# Reshaping a nanobody against ribosomal protein bL20

The target is bL20, a protein of the large ribosomal subunit, from Ruegeria sp. The binder is a 117-residue nanobody.

Target sequence: MSRVKGGTVTHARHKKVIKAAKGYYGRRKNTFKVARQAVDKANQYATRDRKNRKRNFRALWIQRINAAVRSHDEALTYSRFINGLNLAGIEVDRKVLADLAVHEPEAFGAIVRQAQDALAA

Starting nanobody: QLQLVESGGGLVQAGGSMRLSCAASGSTFSIYSGWHRQAPGKQRELVAAILGNLTIYDDSVKGRFTISRDNTKNTVYLQMNSLKVEDTAVYYCARLVSLGGEYERYWGQGTQVTVSS

Predicted structure:
Amino acid sequence: MSRVKGGTVTHARHKKVIKAAKGYYGRRKNTFKVARQAVDKANQYATRDRKNRKRNFRALWIQRINAAVRSHDEALTYSRFINGLNLAGIEVDRKVLADLAVHEPEAFGAIVRQAQDALAA
Amino acid sequence: QLQLVESGGGLVQAGGSMRLSCAASGSTFSIYSGWHRQAPGKQRELVAAILGNLTIYDDSVKGRFTISRDNTKNTVYLQMNSLKVEDTAVYYCARLVSLGGEYERYWGQGTQVTVSS
């Protein structure tokens, strides 16, 4: 028979220590291990989030532009808007367009109209 | 910090002309520059804007006002011709400037334009 006595006693002590430490750390042993895992995960998420944030910023810019275009012309999609800008000879990157839609909605609306005009020609 | 300084405003008779300037301190490039105006008791409205090679005008000033810029002087101009009393307002320069990867809008302090009949 294996060490059933030793294993059971060790487990009971561990739970008792965890509960007794609640006044200062809460679950002293498990709290420290959980806190360290959370810090390591946060560091991993921060690094991964930085790289994903770069890719997500472009997608966010496109979503913002599409929403702003739709608010000016519900039938105009992002792809057709960009094509209209190209036909009109307007060279502006997506980040600028996205920021313009937020900060200068009247100017953005005028750009949408110029893209619409170019598409109709 | 970036500061925008409008100049060129003042009193002019109806039918006259006036040129506004908006100079930016430092060497910060701005892809978008706009002129807004605010008449007494009214909200600020876009008058003209320049974005890259694109110019934009409000319908009420189209054909009378011309926006231009000189990137070597970091200055944007608004040439106002055939001025009307309705053009009386404080004119503000606005620019979108990238600081650390995010564009922010900056305003000048404004310049008064008064058109007398």

Every structure and outcome here comes from computation, not from laboratory measurement. Residues are numbered sequentially along each chain, without an antibody numbering scheme.

The nanobody sits on the helices and loops near the target's C-terminus. In CDR1, I31 touches target V96, while Y32 lies against target L100, E104 and A107. CDR2 lays L51, L54 and I56 across a nonpolar patch that includes target I90, V92, A110 and I111. CDR3 follows the target from K95 to E104, and framework residues H36 and L46 hydrogen-bond to target E104 and E106, respectively.

Each mutant is built from the running best, initially this design, and compared with it. All swaps are in the nanobody.

## Mutant 1: Y32H+L96N

Y32 hydrogen-bonds to target E104 besides packing against it, and L96 in CDR3 touches target L100 and H103. Predicted affinity falls steeply, and the starting design stays. No reliable pose emerges, so new contacts cannot be read. Smaller, more polar side chains probably cover target L100 poorly, though either swap could be responsible.

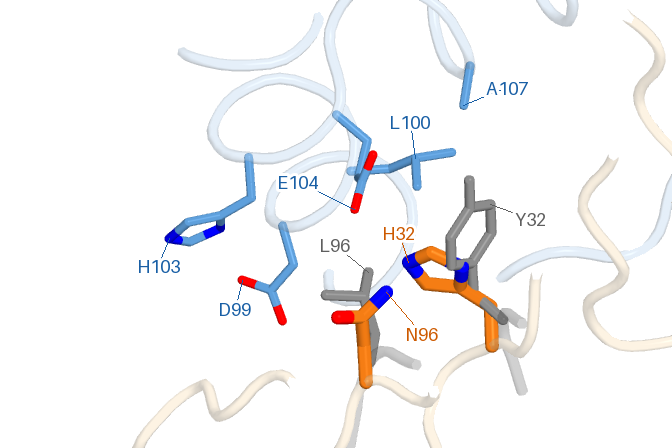
Y32H+L96N beside target D99, L100, H103, E104 and A107, with old side chains gray, new ones orange and target residues blue. Dashes in these pictures mark polar contacts in a single prediction; the text follows the consensus of the predictions, so the two can differ.

## Mutant 2: L99I+R105Y

In CDR3, L99 has no lasting contact with the target. R105 rests against target H103 and E104, hydrogen-bonding to the backbone of the first and forming a salt bridge with the second. The mutant ranks far better and becomes the running best, with both swaps kept.

I99 stays off the interface, while Y105 packs against the same target residues and hydrogen-bonds to E104. Nearby packing shifts, with binder L51 reaching target L100 and binder L96 moving to target D99. The tyrosine is the likelier contributor, perhaps because a rigid ring fits better than a flexible arginine, but the swaps are not separated here.

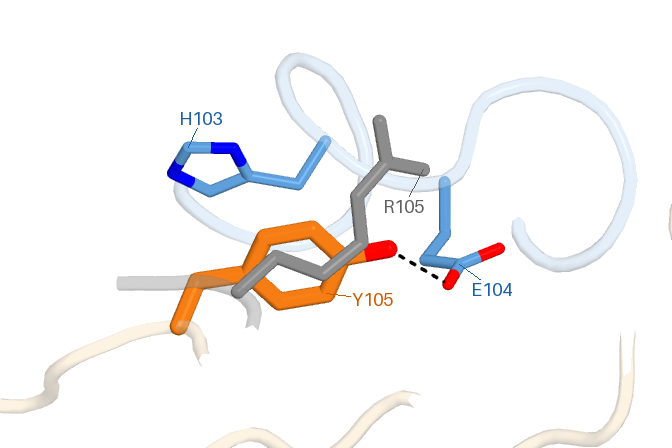
R105Y beside target H103 and E104.

## Mutant 3: T55L+S98L

Neither T55 in CDR2 nor S98 in CDR3 makes steady contact with the target. Predicted affinity hardly moves, and the swaps are dropped. L55 only grazes target Q114 and L98 finds no partner, so the added nonpolar surface probably goes unburied.

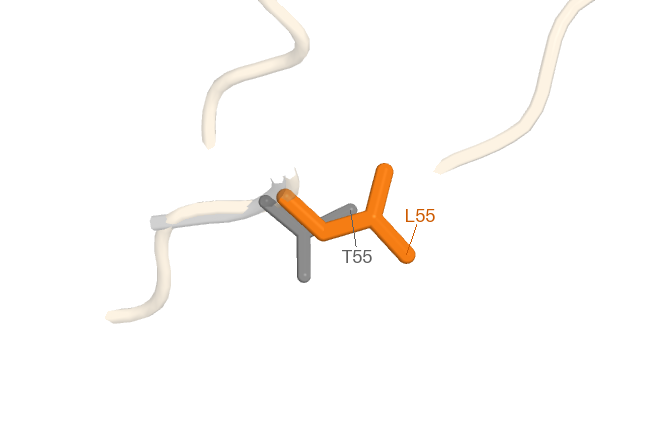
T55L, with no target residue near enough to draw.

## Mutant 4: Y32W+Y103D

Y32 contacts target L100, E104 and A107, while Y103 in CDR3 now hydrogen-bonds to target D93 and leans on K95 and V96. The modelled interaction gets weaker, so neither swap is kept.

W32 loses the hydrogen bond to target E104 and the contact with A107. D103 gains a salt bridge to target K95, but leaves D93 and V96 and sits near the negative D99. Lost contacts at either site, or charge repulsion, could explain the decline.

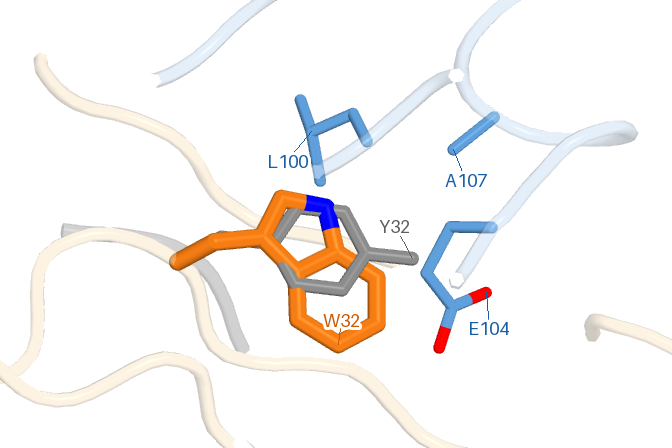
Y32W among target L100, E104 and A107.

## Mutant 5: Y32R+Y105K

Both tyrosines pack against target E104 and hydrogen-bond to it. With positive side chains in their place, the nanobody is predicted to bind far more weakly and is discarded. It has no dependable pose. Charge complementary to the glutamate seems a poor substitute for the rings' packing.

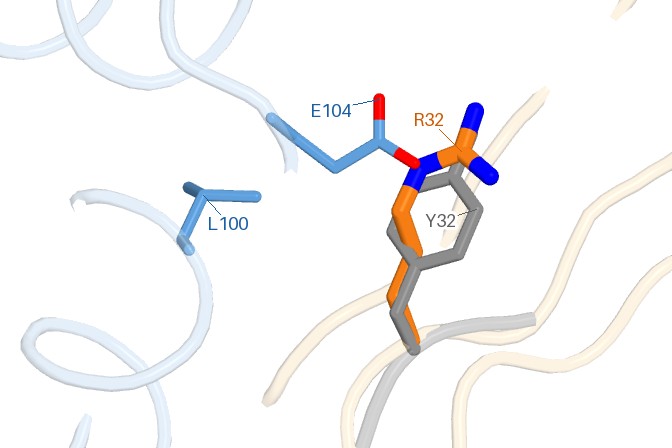
Y32R near target L100 and E104, with the old binder laid onto the new pose.

## Mutant 6: I31A+E102D

I31 touches target V96, and E102 in CDR3 forms a salt bridge with target K95. Shortening both is predicted to be harmless but brings no gain, so the running best stands. Both interactions survive, which probably explains the tolerance. New contacts with target K19 and K22 bring no evident benefit.

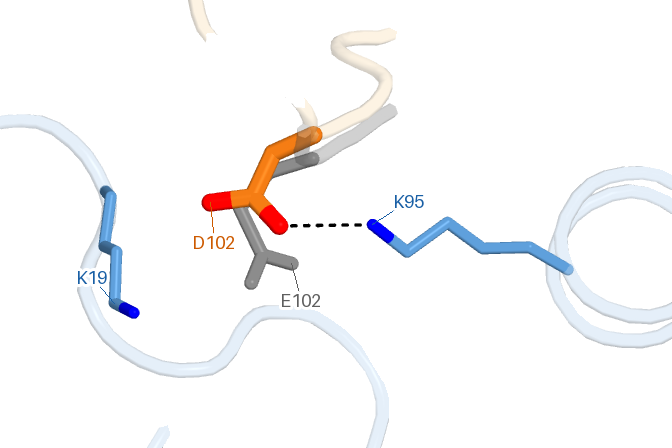
E102D with target K19 and K95, the old binder overlaid on the new pose.

## Mutant 7: Y103K

Y103 hydrogen-bonds to target D93 and lies along K95 and V96. The lysine version ranks about the same and is not adopted. K103 loses the hydrogen bond and brings like charge near target K95, yet still packs against K95 and V96. That packing, which a long aliphatic chain can supply, may matter more than the hydrogen bond.

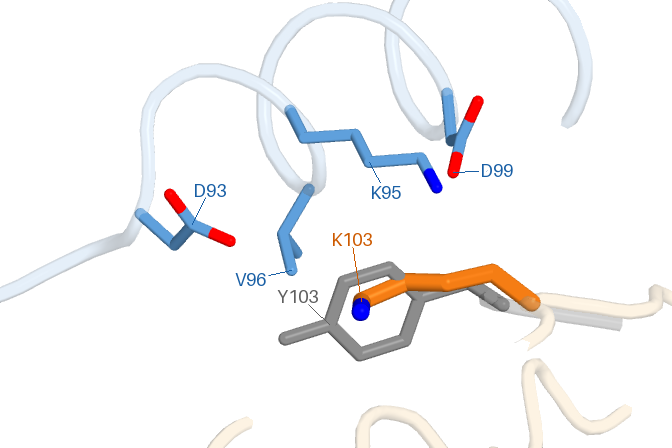
Y103K beside target D93, K95, V96 and D99.

## Mutant 8: L96Y

L96 rests against target D99. Enlarging it is predicted to be harmful, and leucine stays. Y96 touches target D99, L100 and H103, with hydrogen bonds to H103 and the backbone of D99. However, binder Y105 loses target H103, and binder L46 loses its backbone hydrogen bond to target E106. The bulky ring appears to win contacts at the expense of more useful ones.

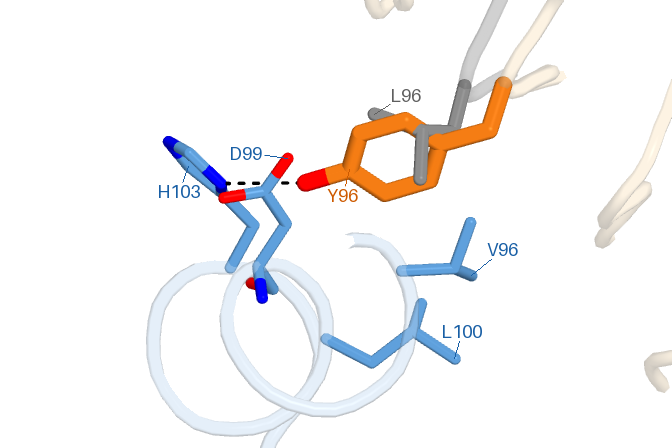
L96Y among target V96, D99, L100 and H103.

## Mutant 9: Y105L

Y105 lies against target H103 and E104 and hydrogen-bonds to the latter. Predicted affinity falls, so the tyrosine is retained. L105 still touches target E104, but cannot hydrogen-bond through its side chain and no longer reaches H103. This lone swap suggests that the site needs more than a nonpolar filler.

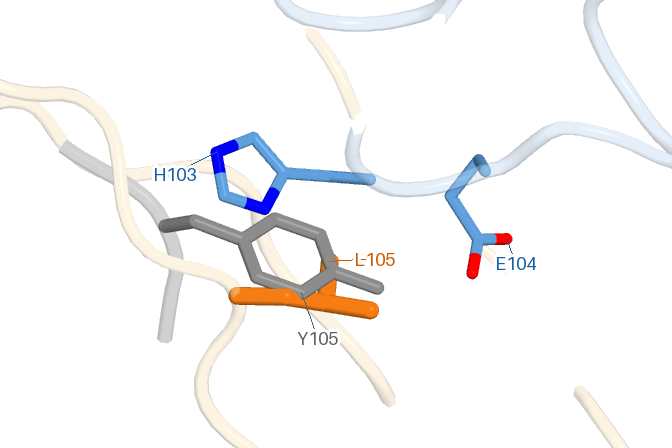
Y105L next to target H103 and E104.

## Mutant 10: Y32S+Y105K

Y32 covers target L100 and A107, Y105 meets target H103, and both hydrogen-bond to target E104. This mutant ranks far worse and is set aside. Its placement is too uncertain to interpret. As in mutant 5, removing both rings probably strips away central packing, though their separate shares are unknown.

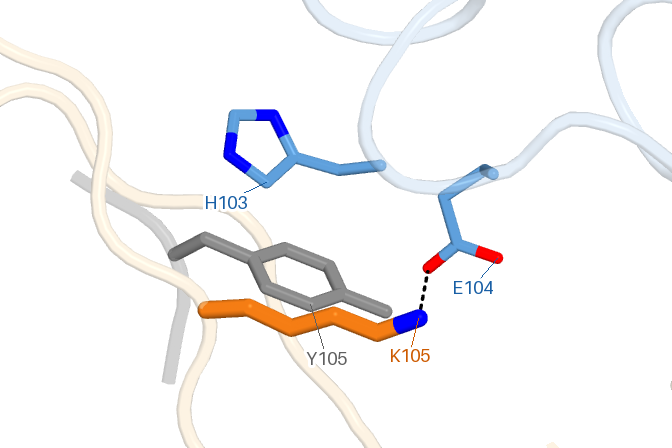
Y105K with target H103 and E104.

## Mutant 11: L51V+Y105Q

L51 spans target V92 and L100, and Y105 spans target H103 and E104. The modelled interaction weakens, leaving the running best unchanged. The shorter V51 reaches only target V92. Q105 hydrogen-bonds to target E104 and the backbone of H103, but stops packing against E104. Added hydrogen bonds, including some from binder N53, apparently do not repay the lost packing.

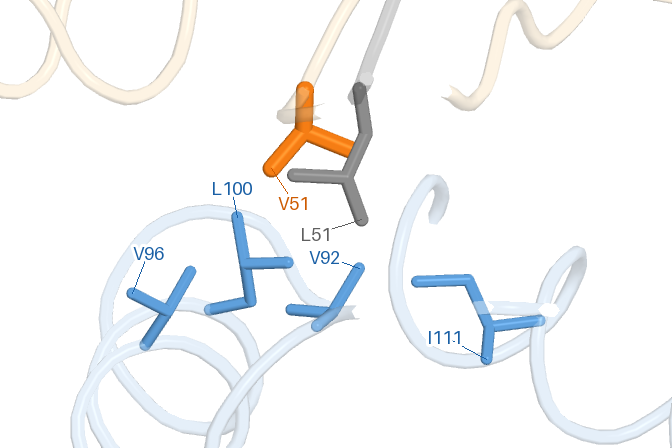
L51V near target V92, V96, L100 and I111.

## Mutant 12: I31V

I31 in CDR1 touches target V96. With valine, predicted affinity rises slightly, and this becomes the running best. V31 makes the same contact with one carbon fewer, so the contacts do not explain the small gain.

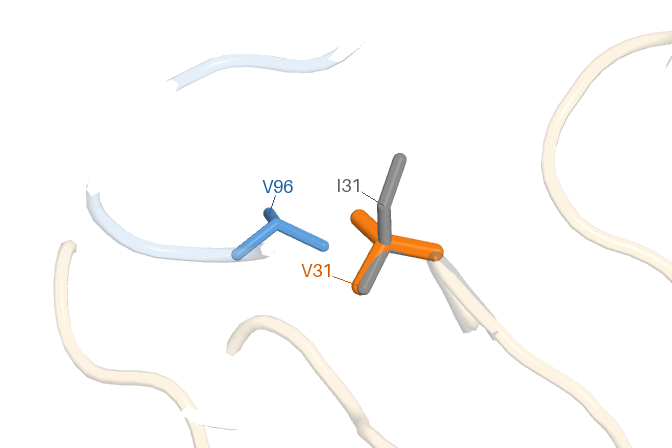
I31V beside target V96, with the old binder superimposed on the new pose.

## Mutant 13: F29Y+G52N

F29 in CDR1 and G52 in CDR2 both lack a steady partner on the target. The ranking is essentially unchanged, and neither swap is carried forward. Binder N52 and N53 gain hydrogen bonds to the backbone of target E91 and G89, respectively. Such bonds may do little more than replace bonds to water.

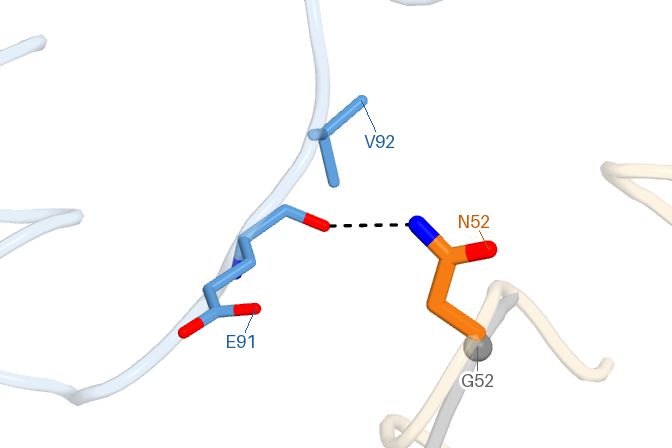
G52N near target E91 and V92.

## Mutant 14: G101D+E102Y

In the current model, CDR3 residues G101 and E102 only brush target K95. The mutant is predicted to bind slightly more weakly and is dropped. Neither new residue holds a contact. The cost could come from removing the glutamate near that lysine, or from losing glycine's flexibility in the loop.

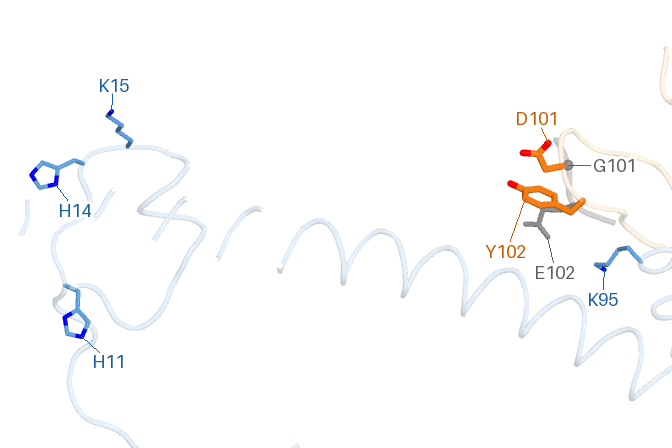
G101D+E102Y with target H11, H14, K15 and K95.

## Mutant 15: T28V+S98R

T28 in CDR1 and S98 in CDR3 have no persistent target contacts. The pair is predicted to be slightly helpful, and both swaps join the running best. Neither V28 nor R98 engages the target, and binder L54 loses its contact with target I90, so the interface offers no clear reason for the gain.

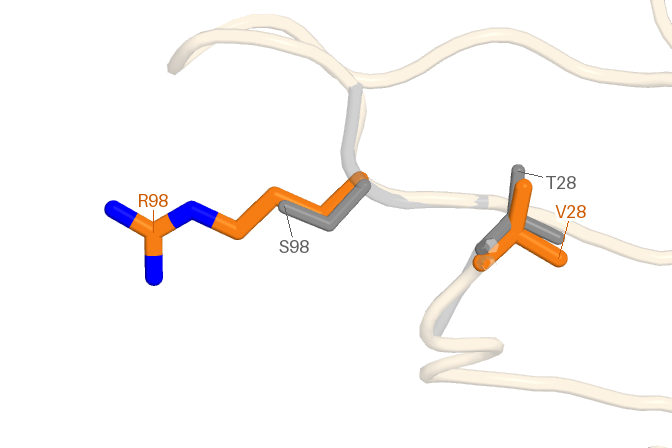
T28V+S98R, with the old binder laid onto the new pose and no target residue close enough to show.

## Mutant 16: V31M+I56L

V31 meets target V96, and I56 in CDR2 sits on target A107 and A110. Predicted affinity stays level, so the running best is kept. The pose shifts and contacts appear near the target's N-terminus, but M31 and L56 keep their predecessors' partners. Both sites seem to accept other nonpolar shapes.

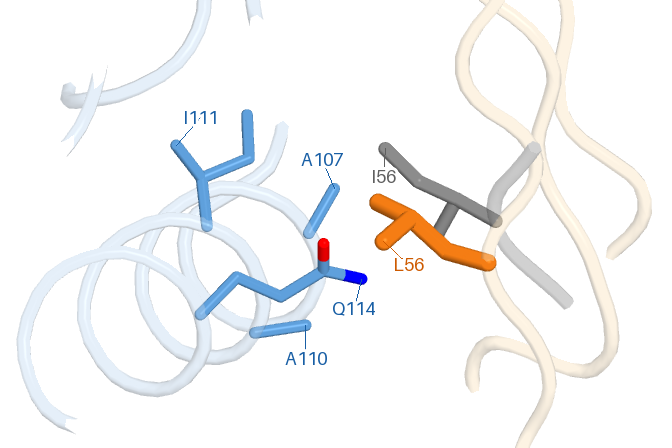
I56L beside target A107, A110, I111 and Q114.

## Mutant 17: G52N+R98E

Neither G52 nor R98 is in steady contact with the target. The mutant ranks alongside the running best without replacing it. N52 again hydrogen-bonds to the backbone of target E91, and E98 remains unengaged. Tolerance of this charge reversal argues against positive charge as the source of the gain in mutant 15.

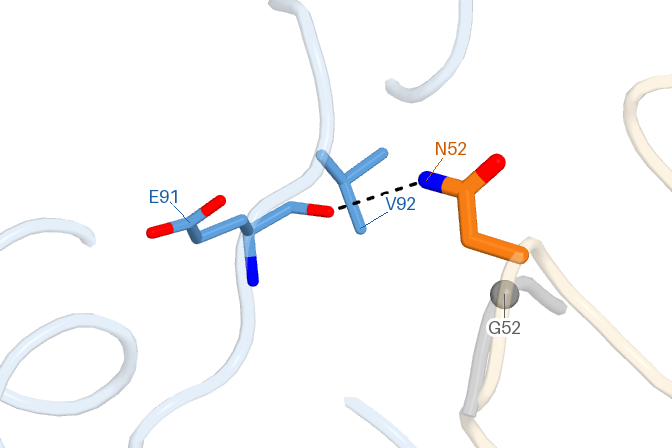
G52N alongside target E91 and V92.

## Mutant 18: L51I

L51 packs against target V92 and L100. Its isomer is predicted to bind more weakly, so leucine remains. I51 keeps both partners and adds target I111, while binder L54 moves from target Q114 to I90 and binder L96 loses target V96. Branching next to the backbone may fit poorly here, an idea also consistent with the valine in mutant 11.

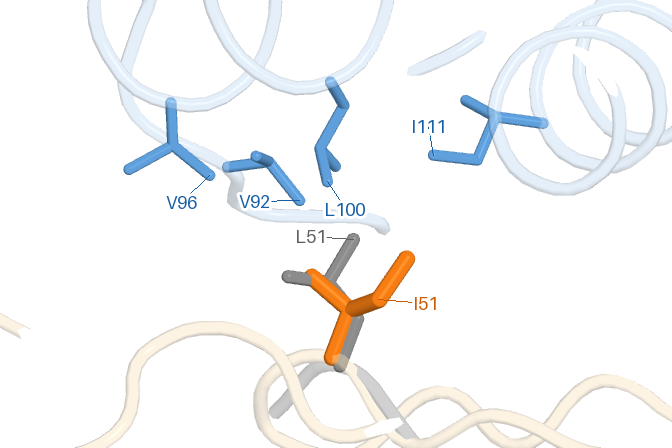
L51I among target V92, V96, L100 and I111.

## Mutant 19: L54D+L96W

L54 in CDR2 touches target Q114, and L96 touches target V96 and D99. Predicted affinity drops sharply, and the swaps are rejected. There is no trustworthy pose to inspect. Tryptophan may crowd the site, as tyrosine seemed to, but an aspartate near the target's nonpolar patch could also be costly.

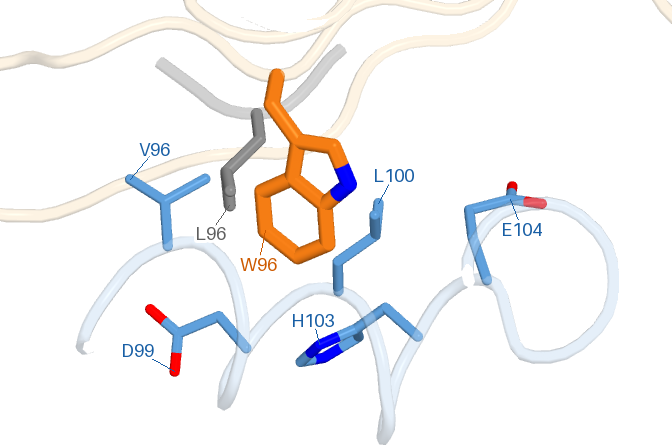
L96W with target V96, D99, L100, H103 and E104.

## The final design and what the target wants

The best design overall is mutant 15, which carries T28V+I31V+S98R+L99I+R105Y. It ranks far better than the start, with the largest step coming from L99I+R105Y, and its interface is predicted with confidence.

Final nanobody: QLQLVESGGGLVQAGGSMRLSCAASGSVFSVYSGWHRQAPGKQRELVAAILGNLTIYDDSVKGRFTISRDNTKNTVYLQMNSLKVEDTAVYYCARLVRIGGEYEYYWGQGTQVTVSS

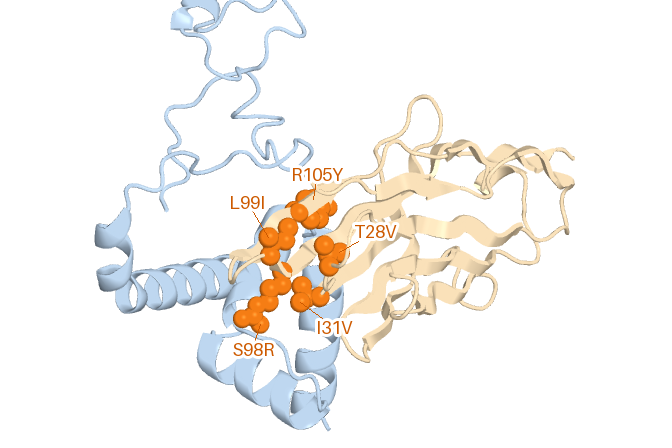
The final complex, with the target pale blue, the binder pale orange and side chains that differ from the start as orange spheres.

The predictions favor tyrosines at binder positions 32 and 105, which together cover target L100, H103, E104 and A107 and hydrogen-bond to E104. The evidence is direct for Y105, whereas Y32 is only ever changed alongside another residue. Leucine is preferred at binder position 51, against target V92 and L100, and at position 96, against target V96 and D99. Framework H36 and L46 supply further hydrogen bonds, although neither is varied.

Other binder positions look more permissive. Position 31 takes a nonpolar side chain against target V96, with valine slightly ahead of isoleucine, and position 56 accepts isoleucine or leucine. Either acidic residue at 102 can pair with target K95, and tyrosine or lysine at 103 can lie along target K95 and V96.

The predictions argue against replacing both central tyrosines, putting a large ring at binder position 96, or branching position 51 near the backbone. They give little reward for peripheral hydrogen bonds or for opposite charge gained at the cost of packing, and instead favor side chains that fit without displacing their neighbors.